# Antibody Fv variants against an Erysipelothrix pyridoxamine 5'-phosphate oxidase family protein

The target is a pyridoxamine 5'-phosphate oxidase family protein from Erysipelothrix, or possibly one domain of it.

Target sequence: MFEWVTGNAELEIVTLSDRSLTLNQNAMVHFVDSQFVLVGFSDDGKVGIKPVTKRDLELNAYPKQNLHKISIGKGYAKINNRALCDLIASKINKPLDGQKVIAEYDDHQHTLVFDLDAINTKGVIG

Starting Fv, numbered sequentially along each chain: VH: QVQLVQSGAEVKKPGASVKVSCKASGYTYTNVFMHWVRQAPGQGLEWMGYILPSKGKPKYNEKFRGKATMTSDTSASTAYMELSSLRSDDTAVYYCARDVPNGPKTEYWGQGTTVTVSS VL: DIVMTQSPSTLSASVGDRVTITCKASQDIDKHLAWYQQKPGKAPKLLISDASTLQSGVPSRFSGSGSGTEFTLTISSLQPDDFATYFCQQEYILPLTFGQGTKLEIK

The two are predicted to dock like this:
């Protein structure tokens, strides 16, 4: 039995630019109720973007300096943060100029995850 | 094959309510945003909000909070918008439009529902 | 809310003319701007997304340009089917907002 795939229609994609991270519509659905996210780096070269819930804010679950604002647009979400993007650029040793990476939402950790190594090898769309 | 078919025109008196339907076909309903846009006679377009049926949770333009209530019925593939406490300045055409998560941007609009509020 | 201001409000032109319509955003919206065409009694039709990306089935005489706060829609050689009202829309931050529209009329 086959499950037929409709090209790129179901991919969760993060676009990396010099000042922002942009989540496509499939990725943004995890964030539609969030005003803030956490962004973290793992030791194995992954980036995690975690939605911060209203309950997390009410409980002061995270230090305020760790909160990054997320803006919800039409069919995408955006994290405007040059310092974050500069840090990513330094980790991959090249400027960010619109690279697209495939991400996956980890339901267990409630975190959207992508691999920095994919920018330099594959997993980049197009 | 994607189609949005809206309910027919309505004539209402001030103080009444109206519920506009938007039936989707030809696509999976639950993971696609449904937007509502209004256009008063001879006027421009105003975004009223959206609903994501899989979450059941609408997001409103604050201008329409308390006036509009957006809901969905996933078993019927139908989105609804109810307007309460109608006034004459609620007279407009109300459109539904869907935002589809494809690589190329694809957008479908309903035919519009005219709501007329008059004494 | 982001205010979108179109100019001109009304434009009279003849078949074959080159026309431009401008749209100004009250703040930087990057390239997150769409252009719509609307004919009387019809739903709006998306022409251009992301400031310059022409939608499938839209004639190549339509083009869009701009970023940041200023955007243009250009029709290189006006055809009879192009007489309509045109709206820009910012898609950068909710609430989504439209320009007030530009009515393109036959001269």
């Amino acid at each position: 039995m086959f499950e037929w795939v409709t090209g790129n229609a179901e991919l969760e994609i993060v676009t990396l630019s010099d000042r922002s991270l942009t989540l496509n519509q499939n990725a943004m659905v995890h964030f539609v109720d969030s005003q803030f996210v956490l962004v973290g780096f793992s030791d194995d070269g992954k980036v995690g973007i975690k939605p911060v819930t209203k309950r997390d804010l009410e409980l002061n679950a995270y230090p305020k300096q760790n909160l990054h604002k997320i803006s919800i647009g039409k069919g995408y979400a955006k994290i405007n943060n040059r310092a974050l993007c500069d840090l990513i650029a330094s980790k991959i040793n090249k400027p960010l100029d619109g690279q697209k990476v495939i991400a996956e939402y980890d339901d267990h950790q409630h975190t959207l995850v992508f691999d920095l190594d994919a920018i330099n090898t594959k997993g980049v769309i197009g | 094959q994607v189609q949005l078919v809206q309910s027919g025109a309505e004539v209402k008196k001030p103080g009444a309510s109206v519920k506009v339907s938007c039936k989707a076909s030809g696509y999976t309903y639950t993971n696609v945003f449904m937007h509502w846009v209004r256009q008063a006679p001879g006027q421009g377009l105003e975004w009223m909000g959206y609903i994501l049926p899989s979450k059941g949770k609408p997001k409103y333009n604050e201008k329409f909070r308390g006036k509009a209530t957006m809901t969905s019925d996933t078993s019927a593939s139908t989105a609804y918008m109810e307007l309460s406490s109608l006034r004459s300045d609620d007279t407009a055409v109300y459109y539904c439009a869907r935002d589809v998560p494809n690589g190329p941007k694809t957008e479908y609009w309903g035919q519009g529902t005219t709501v007329t509020v008059s004494s | 809310d982001i205010v979108m201001t179109q100019s001109p409000s009304t434009l009279s032109a003849s078949v074959g003319d080159r026309v431009t319509i401008t749209c100004k955003a009250s703040q930087d919206i990057d390239k997150h701007l769409a252009w719509y065409q609307q004919k009387p009694g019809k739903a709006p039709k998306l022409l251009i997304s992301d400031a310059s990306t022409l939608q499938s089935g839209v004639p190549s005489r339509f083009s869009g340009s701009g970023s940041g706060t200023e955007f243009t829609l250009t029709i290189s050689s006006l055809q009879p089917d192009d007489f309509a009202t045109y709206f820009c829309q910012q898609e950068y931050i909710l609430p989504l907002t439209f320009g007030q529209g530009t009515k393109l009329e036959i001269k």

All interfaces described here are computer models, and the effects on binding are predicted from them rather than measured.

## Heavy-chain E107R

The E107R variant's predicted affinity for the target decreases. In the parent sequence, heavy-chain E107 of CDR-H3 forms a salt bridge with target K74. With arginine there, the model finds no reliable binding pose. The replacement puts a positive charge where a carboxylate met the lysine, so repulsion is a likely cause. E107 is retained.

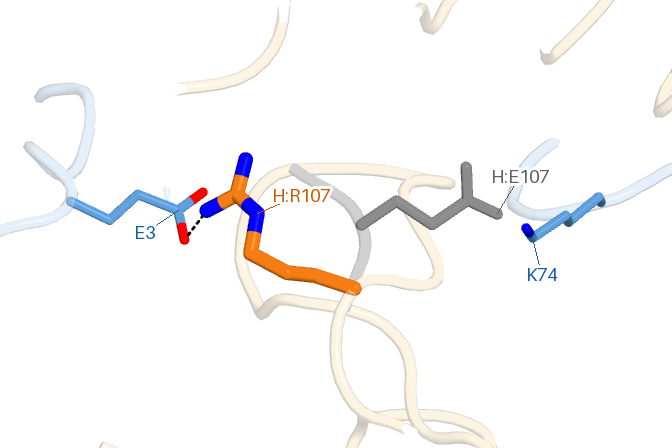
Heavy-chain E107R, with the old side chain in gray, the new one in orange, and target E3 and K74 in blue. Dashes in these pictures mark polar contacts in a single prediction; some don't hold up in repeat predictions, and the text doesn't count them.

## Light-chain L96H

L96H is a predicted loss for binding. Light-chain L96, in CDR-L3, rests against target K74, whereas the histidine design cannot be placed on the target with confidence. Lysine carries its charge at the end of a hydrocarbon stem, which may suit leucine better than a rigid, polar ring. Leucine stays.

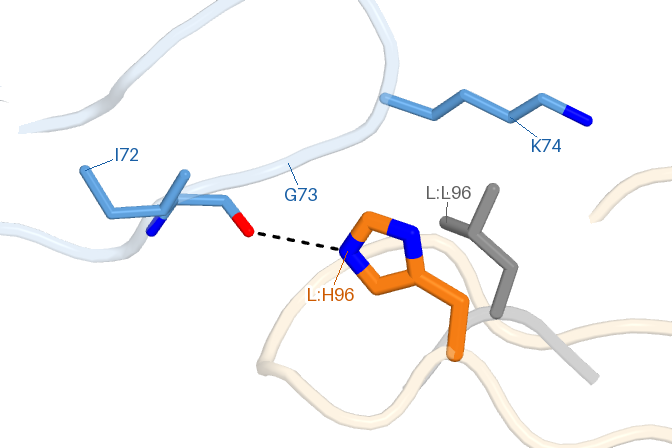
Light-chain L96H beside target I72, G73 and K74.

## Heavy-chain Y50V

Under Y50V, the computed affinity of this binder hardly moves. Heavy-chain Y50, in CDR-H2, only grazes target V32 and I72, and the smaller valine makes no lasting contact. The aromatic ring therefore seems to contribute little to recognition. With no advantage from valine, the parent sequence keeps tyrosine.

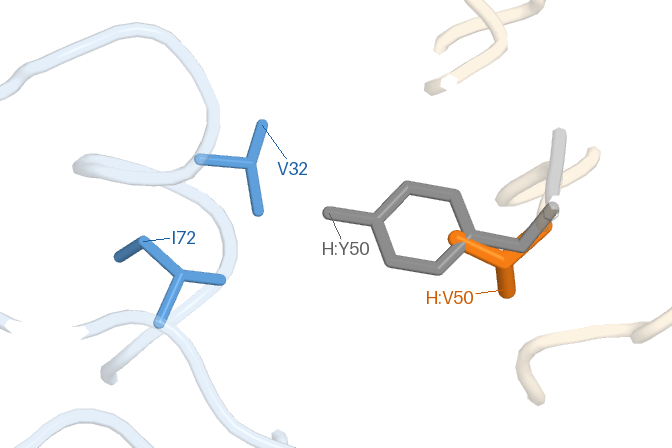
Heavy-chain Y50V with target V32 and I72.

## Heavy-chain D99N

Per the model, D99N probably enhances recognition of the target. Heavy-chain D99, in CDR-H3, makes only marginal contact with Q25 in a target helix, while asparagine forms a hydrogen bond to it. The amide is close to the carboxylate in size but can donate hydrogen bonds as well as accept them, which may make it a better partner for glutamine. D99N enters the parent sequence.

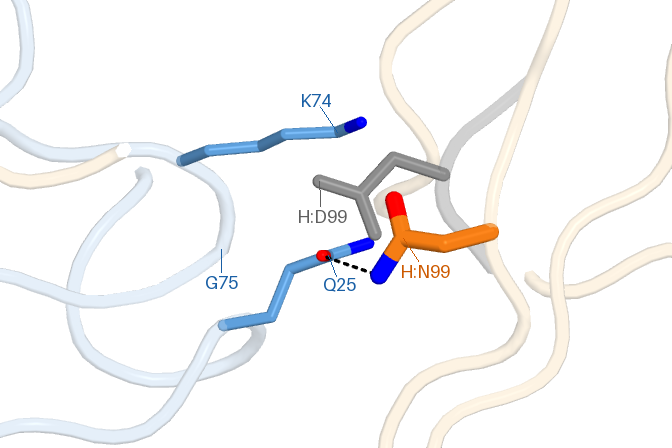
Heavy-chain D99N with target Q25, K74 and G75.

## Heavy-chain L52F

According to the structural model, L52F greatly decreases binding to the target. Heavy-chain L52, in CDR-H2, lies against target V29 on a helix, and the phenylalanine design has no dependable pose. Both side chains are hydrophobic, so the difficulty is probably shape: a broad, flat ring may not fit where leucine does. The replacement is dropped.

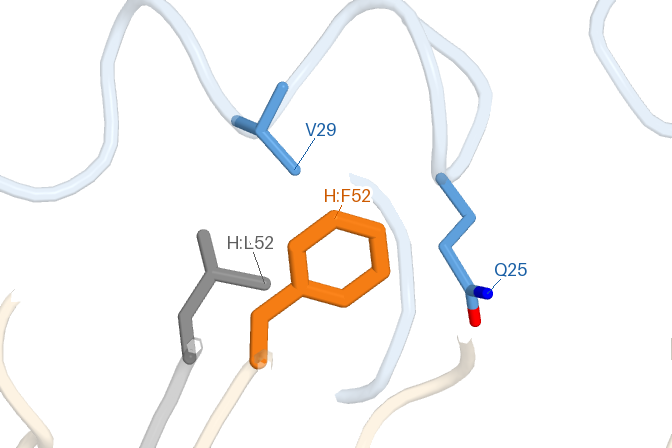
Heavy-chain L52F near target Q25 and V29.

## Light-chain H32L

The H32L variant's modelled affinity for the target falls sharply. Light-chain H32, in CDR-L1, hydrogen-bonds to target Y76 and K78 and also presses against Y76. With leucine, the model settles on no convincing complex. Leucine offers neither a flat face nor polar atoms, suggesting that hydrophobic bulk alone does not suit this target strand. The parent sequence is unchanged.

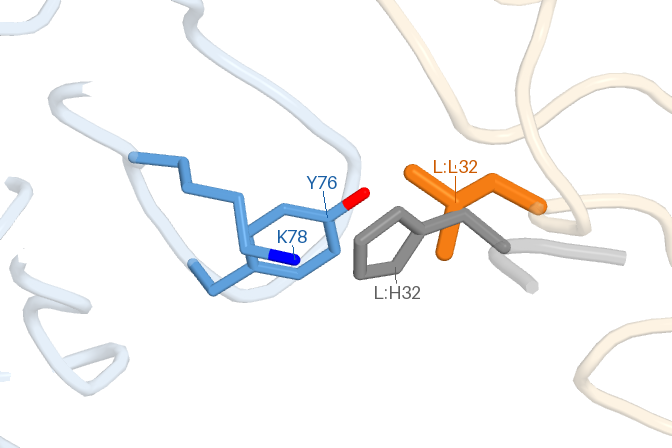
Light-chain H32L with target Y76 and K78.

## Heavy-chain T30I

T30I is a computed loss for binding. Heavy-chain T30, in CDR-H1, brushes target E10, while isoleucine holds no steady contact. Elsewhere, heavy-chain K57 gains packing against target D33. Threonine's small size or its hydroxyl may matter at this edge of the interface, but the contacts do not clearly explain the result. Isoleucine is not carried forward.

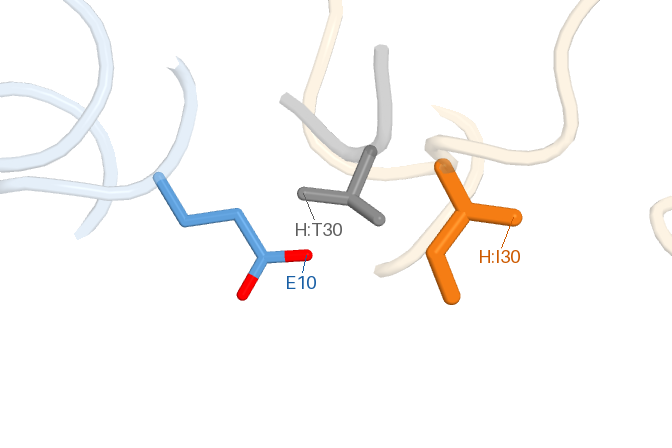
Heavy-chain T30I and target E10.

## Light-chain H32R

Under H32R, the predicted affinity of this binder moves upward. Light-chain R32 keeps the packing against target Y76 but gives up histidine's hydrogen bonds to Y76 and K78. Also lost are a backbone hydrogen bond between light-chain E91 and target Y76, and a hydrogen bond between light-chain Y92 and target N80.

These losses do not account for an improvement. One possibility is that arginine's flat, charged guanidinium group interacts with the tyrosine ring more favorably than histidine does, in a way unavailable to leucine. H32R joins D99N in the parent sequence.

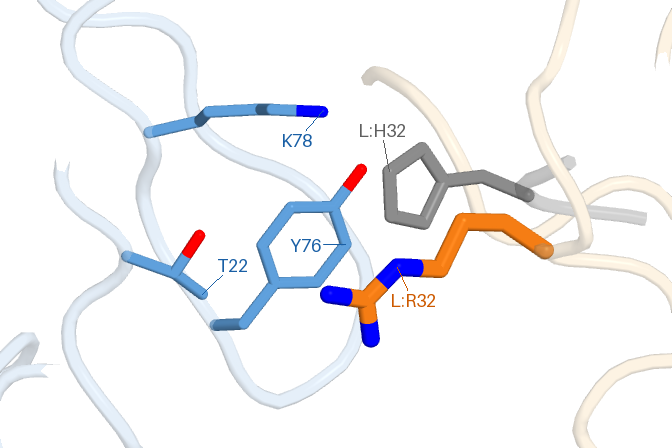
Light-chain H32R with target T22, Y76 and K78.

## Light-chain D30E

Per the model, D30E probably improves recognition of the target. Both aspartate and glutamate at this CDR-L1 position form a salt bridge with target K78. In the new design, light-chain R32 also lies close to K78, bringing like charges together. Glutamate's extra methylene may allow better bridge geometry or help offset that repulsion. D30E is carried forward.

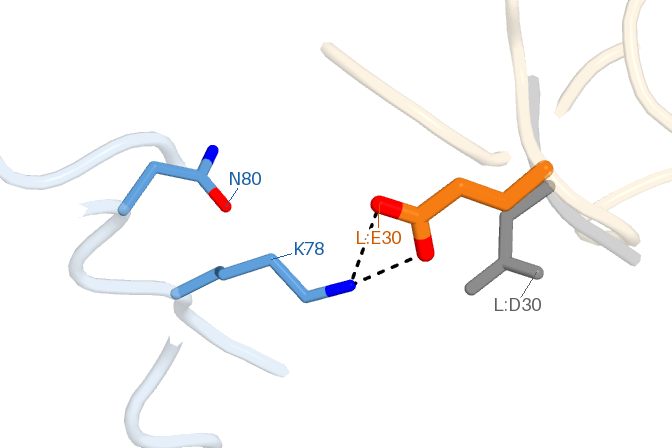
Light-chain D30E beside target K78 and N80.

## Light-chain E91Q

According to the structural model, E91Q leaves binding to the target essentially unaffected. Light-chain E91, in CDR-L3, engages target K74 through a backbone-to-backbone hydrogen bond, packing and a salt bridge. Glutamine preserves all but the salt bridge, and elsewhere heavy-chain N99 loses its side-chain hydrogen bond to target Q25. The charge on E91 thus appears dispensable, perhaps because heavy-chain E107 still pairs with the lysine. The parent sequence retains glutamate.

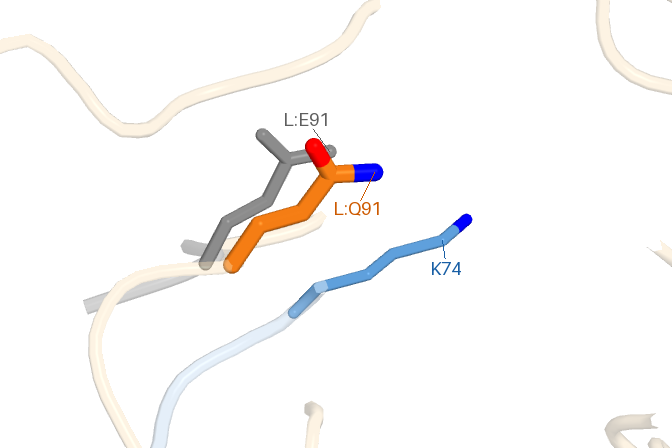
Light-chain E91Q and target K74.

## Heavy-chain V100D

The V100D variant's predicted affinity for the target increases. Heavy-chain V100, in CDR-H3, has no persistent target contact, whereas aspartate just reaches target Q25. Heavy-chain K57 gains packing against target D33, and heavy-chain N99 loses its side-chain hydrogen bond to Q25. A polar residue may suit the neighborhood of this glutamine better than valine, although such mixed changes leave the cause uncertain. V100D becomes part of the parent sequence.

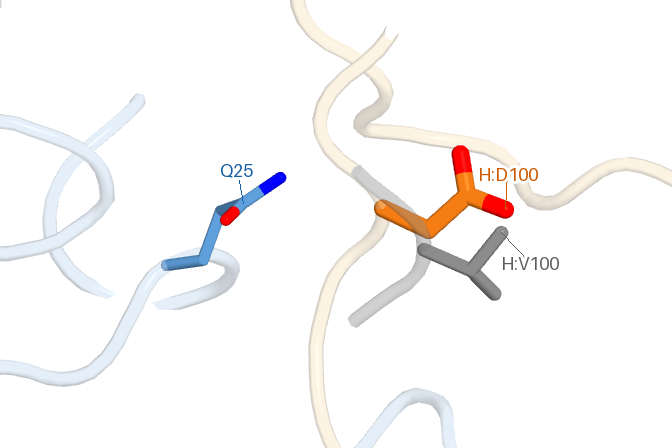
Heavy-chain V100D and target Q25.

## Light-chain R32H

R32H is a modelled loss for binding. Returning histidine to light-chain position 32 preserves packing against target Y76 and restores the hydrogen bonds to Y76 and K78, along with the backbone bond between light-chain E91 and Y76. Heavy-chain L52, meanwhile, loses its packing against target V32. The predictions thus prefer arginine in both sequence backgrounds, even though histidine is the better hydrogen-bonded residue. R32 stays.

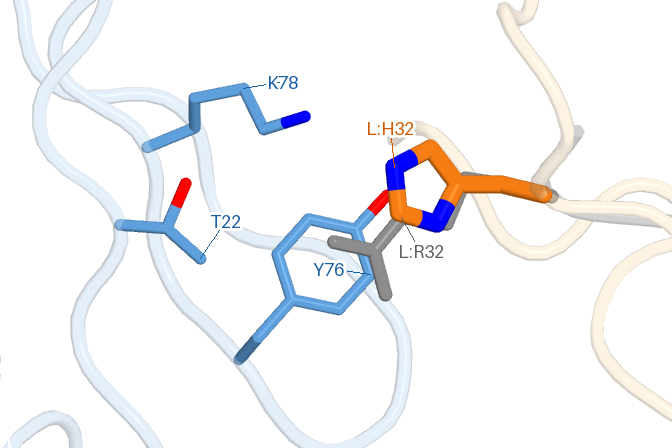
Light-chain R32H with target T22, Y76 and K78.

## Heavy-chain T30N

Under T30N, the expected affinity of this binder moves downward. Asparagine lacks the glancing contact that heavy-chain T30 makes with target E10. Heavy-chain Y29 and L52 also lose their packing against target A9 and V32, respectively, and the backbone hydrogen bond between heavy-chain N99 and target Q25 disappears. Since a polar and a hydrophobic replacement both fare worse, threonine may help shape CDR-H1 and position its neighbors. T30 is retained.

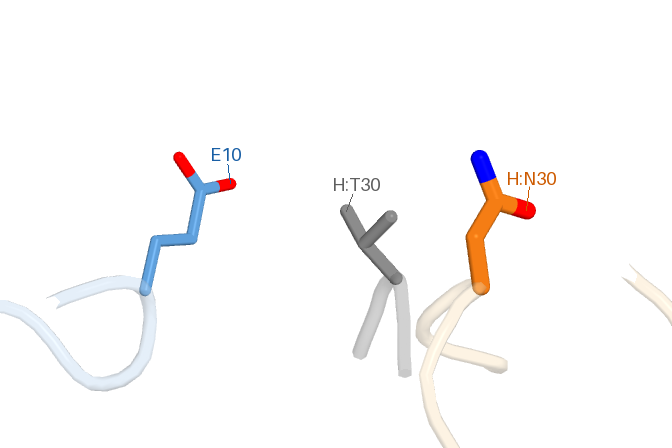
Heavy-chain T30N and target E10.

## Light-chain E91I

Per the model, E91I probably impairs recognition of the target severely. Light-chain E91 holds target K74 through its backbone, packing and charge, but the isoleucine design yields no trustworthy pose. Loss of charge is an unlikely explanation on its own, because glutamine is tolerated. More plausibly, a nonpolar side chain branched near the backbone fits poorly beside the lysine. The replacement is not kept.

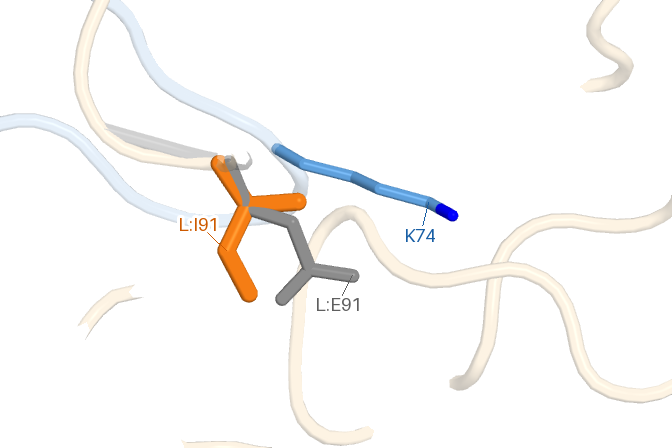
Light-chain E91I, laid onto the pose of the parent sequence, with target K74.

## The final design

The best design of the series combines heavy-chain D99N/V100D with light-chain D30E/H32R. Its predicted binding is far better than that of the starting Fv.

Final sequence: VH: QVQLVQSGAEVKKPGASVKVSCKASGYTYTNVFMHWVRQAPGQGLEWMGYILPSKGKPKYNEKFRGKATMTSDTSASTAYMELSSLRSDDTAVYYCARNDPNGPKTEYWGQGTTVTVSS VL: DIVMTQSPSTLSASVGDRVTITCKASQDIEKRLAWYQQKPGKAPKLLISDASTLQSGVPSRFSGSGSGTEFTLTISSLQPDDFATYFCQQEYILPLTFGQGTKLEIK

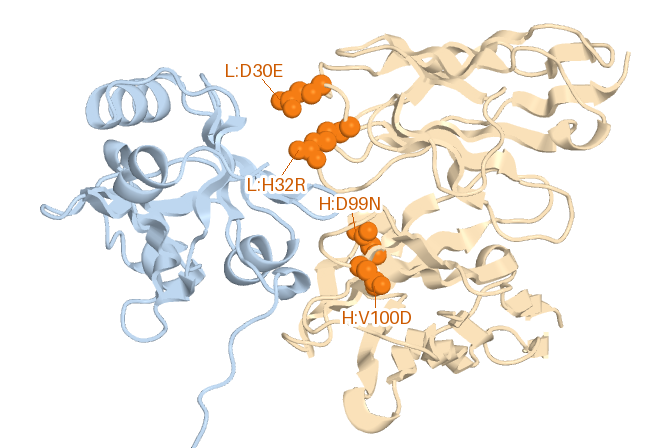
The whole final complex, with the target in pale blue, the binder in pale orange, and the side chains that differ from the start as orange spheres.

## What this target wants from a binder

The predictions favor a site for target K74 that serves both its charged tip and its hydrocarbon stem. Heavy-chain E107 supplies an acid and light-chain Y36 a hydrogen bond, while light-chain L96 and heavy-chain H35 and N99 provide packing. Light-chain position 91 does best with a long polar side chain, either glutamate or glutamine.

Along the target strands, the models prefer light-chain arginine at 32 against Y76 and light-chain glutamate at 30 opposite K78. Light-chain Y92 and L94 add backbone hydrogen bonds to target Y76 and I72.

On the helical side, heavy-chain F33 and L52 cover target V29 and V32, and heavy-chain K57 pairs with target D33. Near target Q25, asparagine is favored at heavy-chain 99 and aspartate at 100. Heavy-chain 30 prefers threonine despite its faint contact, whereas heavy-chain 50 tolerates valine.

The predictions argue against arginine at heavy-chain 107, histidine at light-chain 96, and isoleucine or asparagine at heavy-chain 30. They weigh most heavily against a bulky ring at heavy-chain 52 and branched aliphatic side chains at light-chain 32 or 91.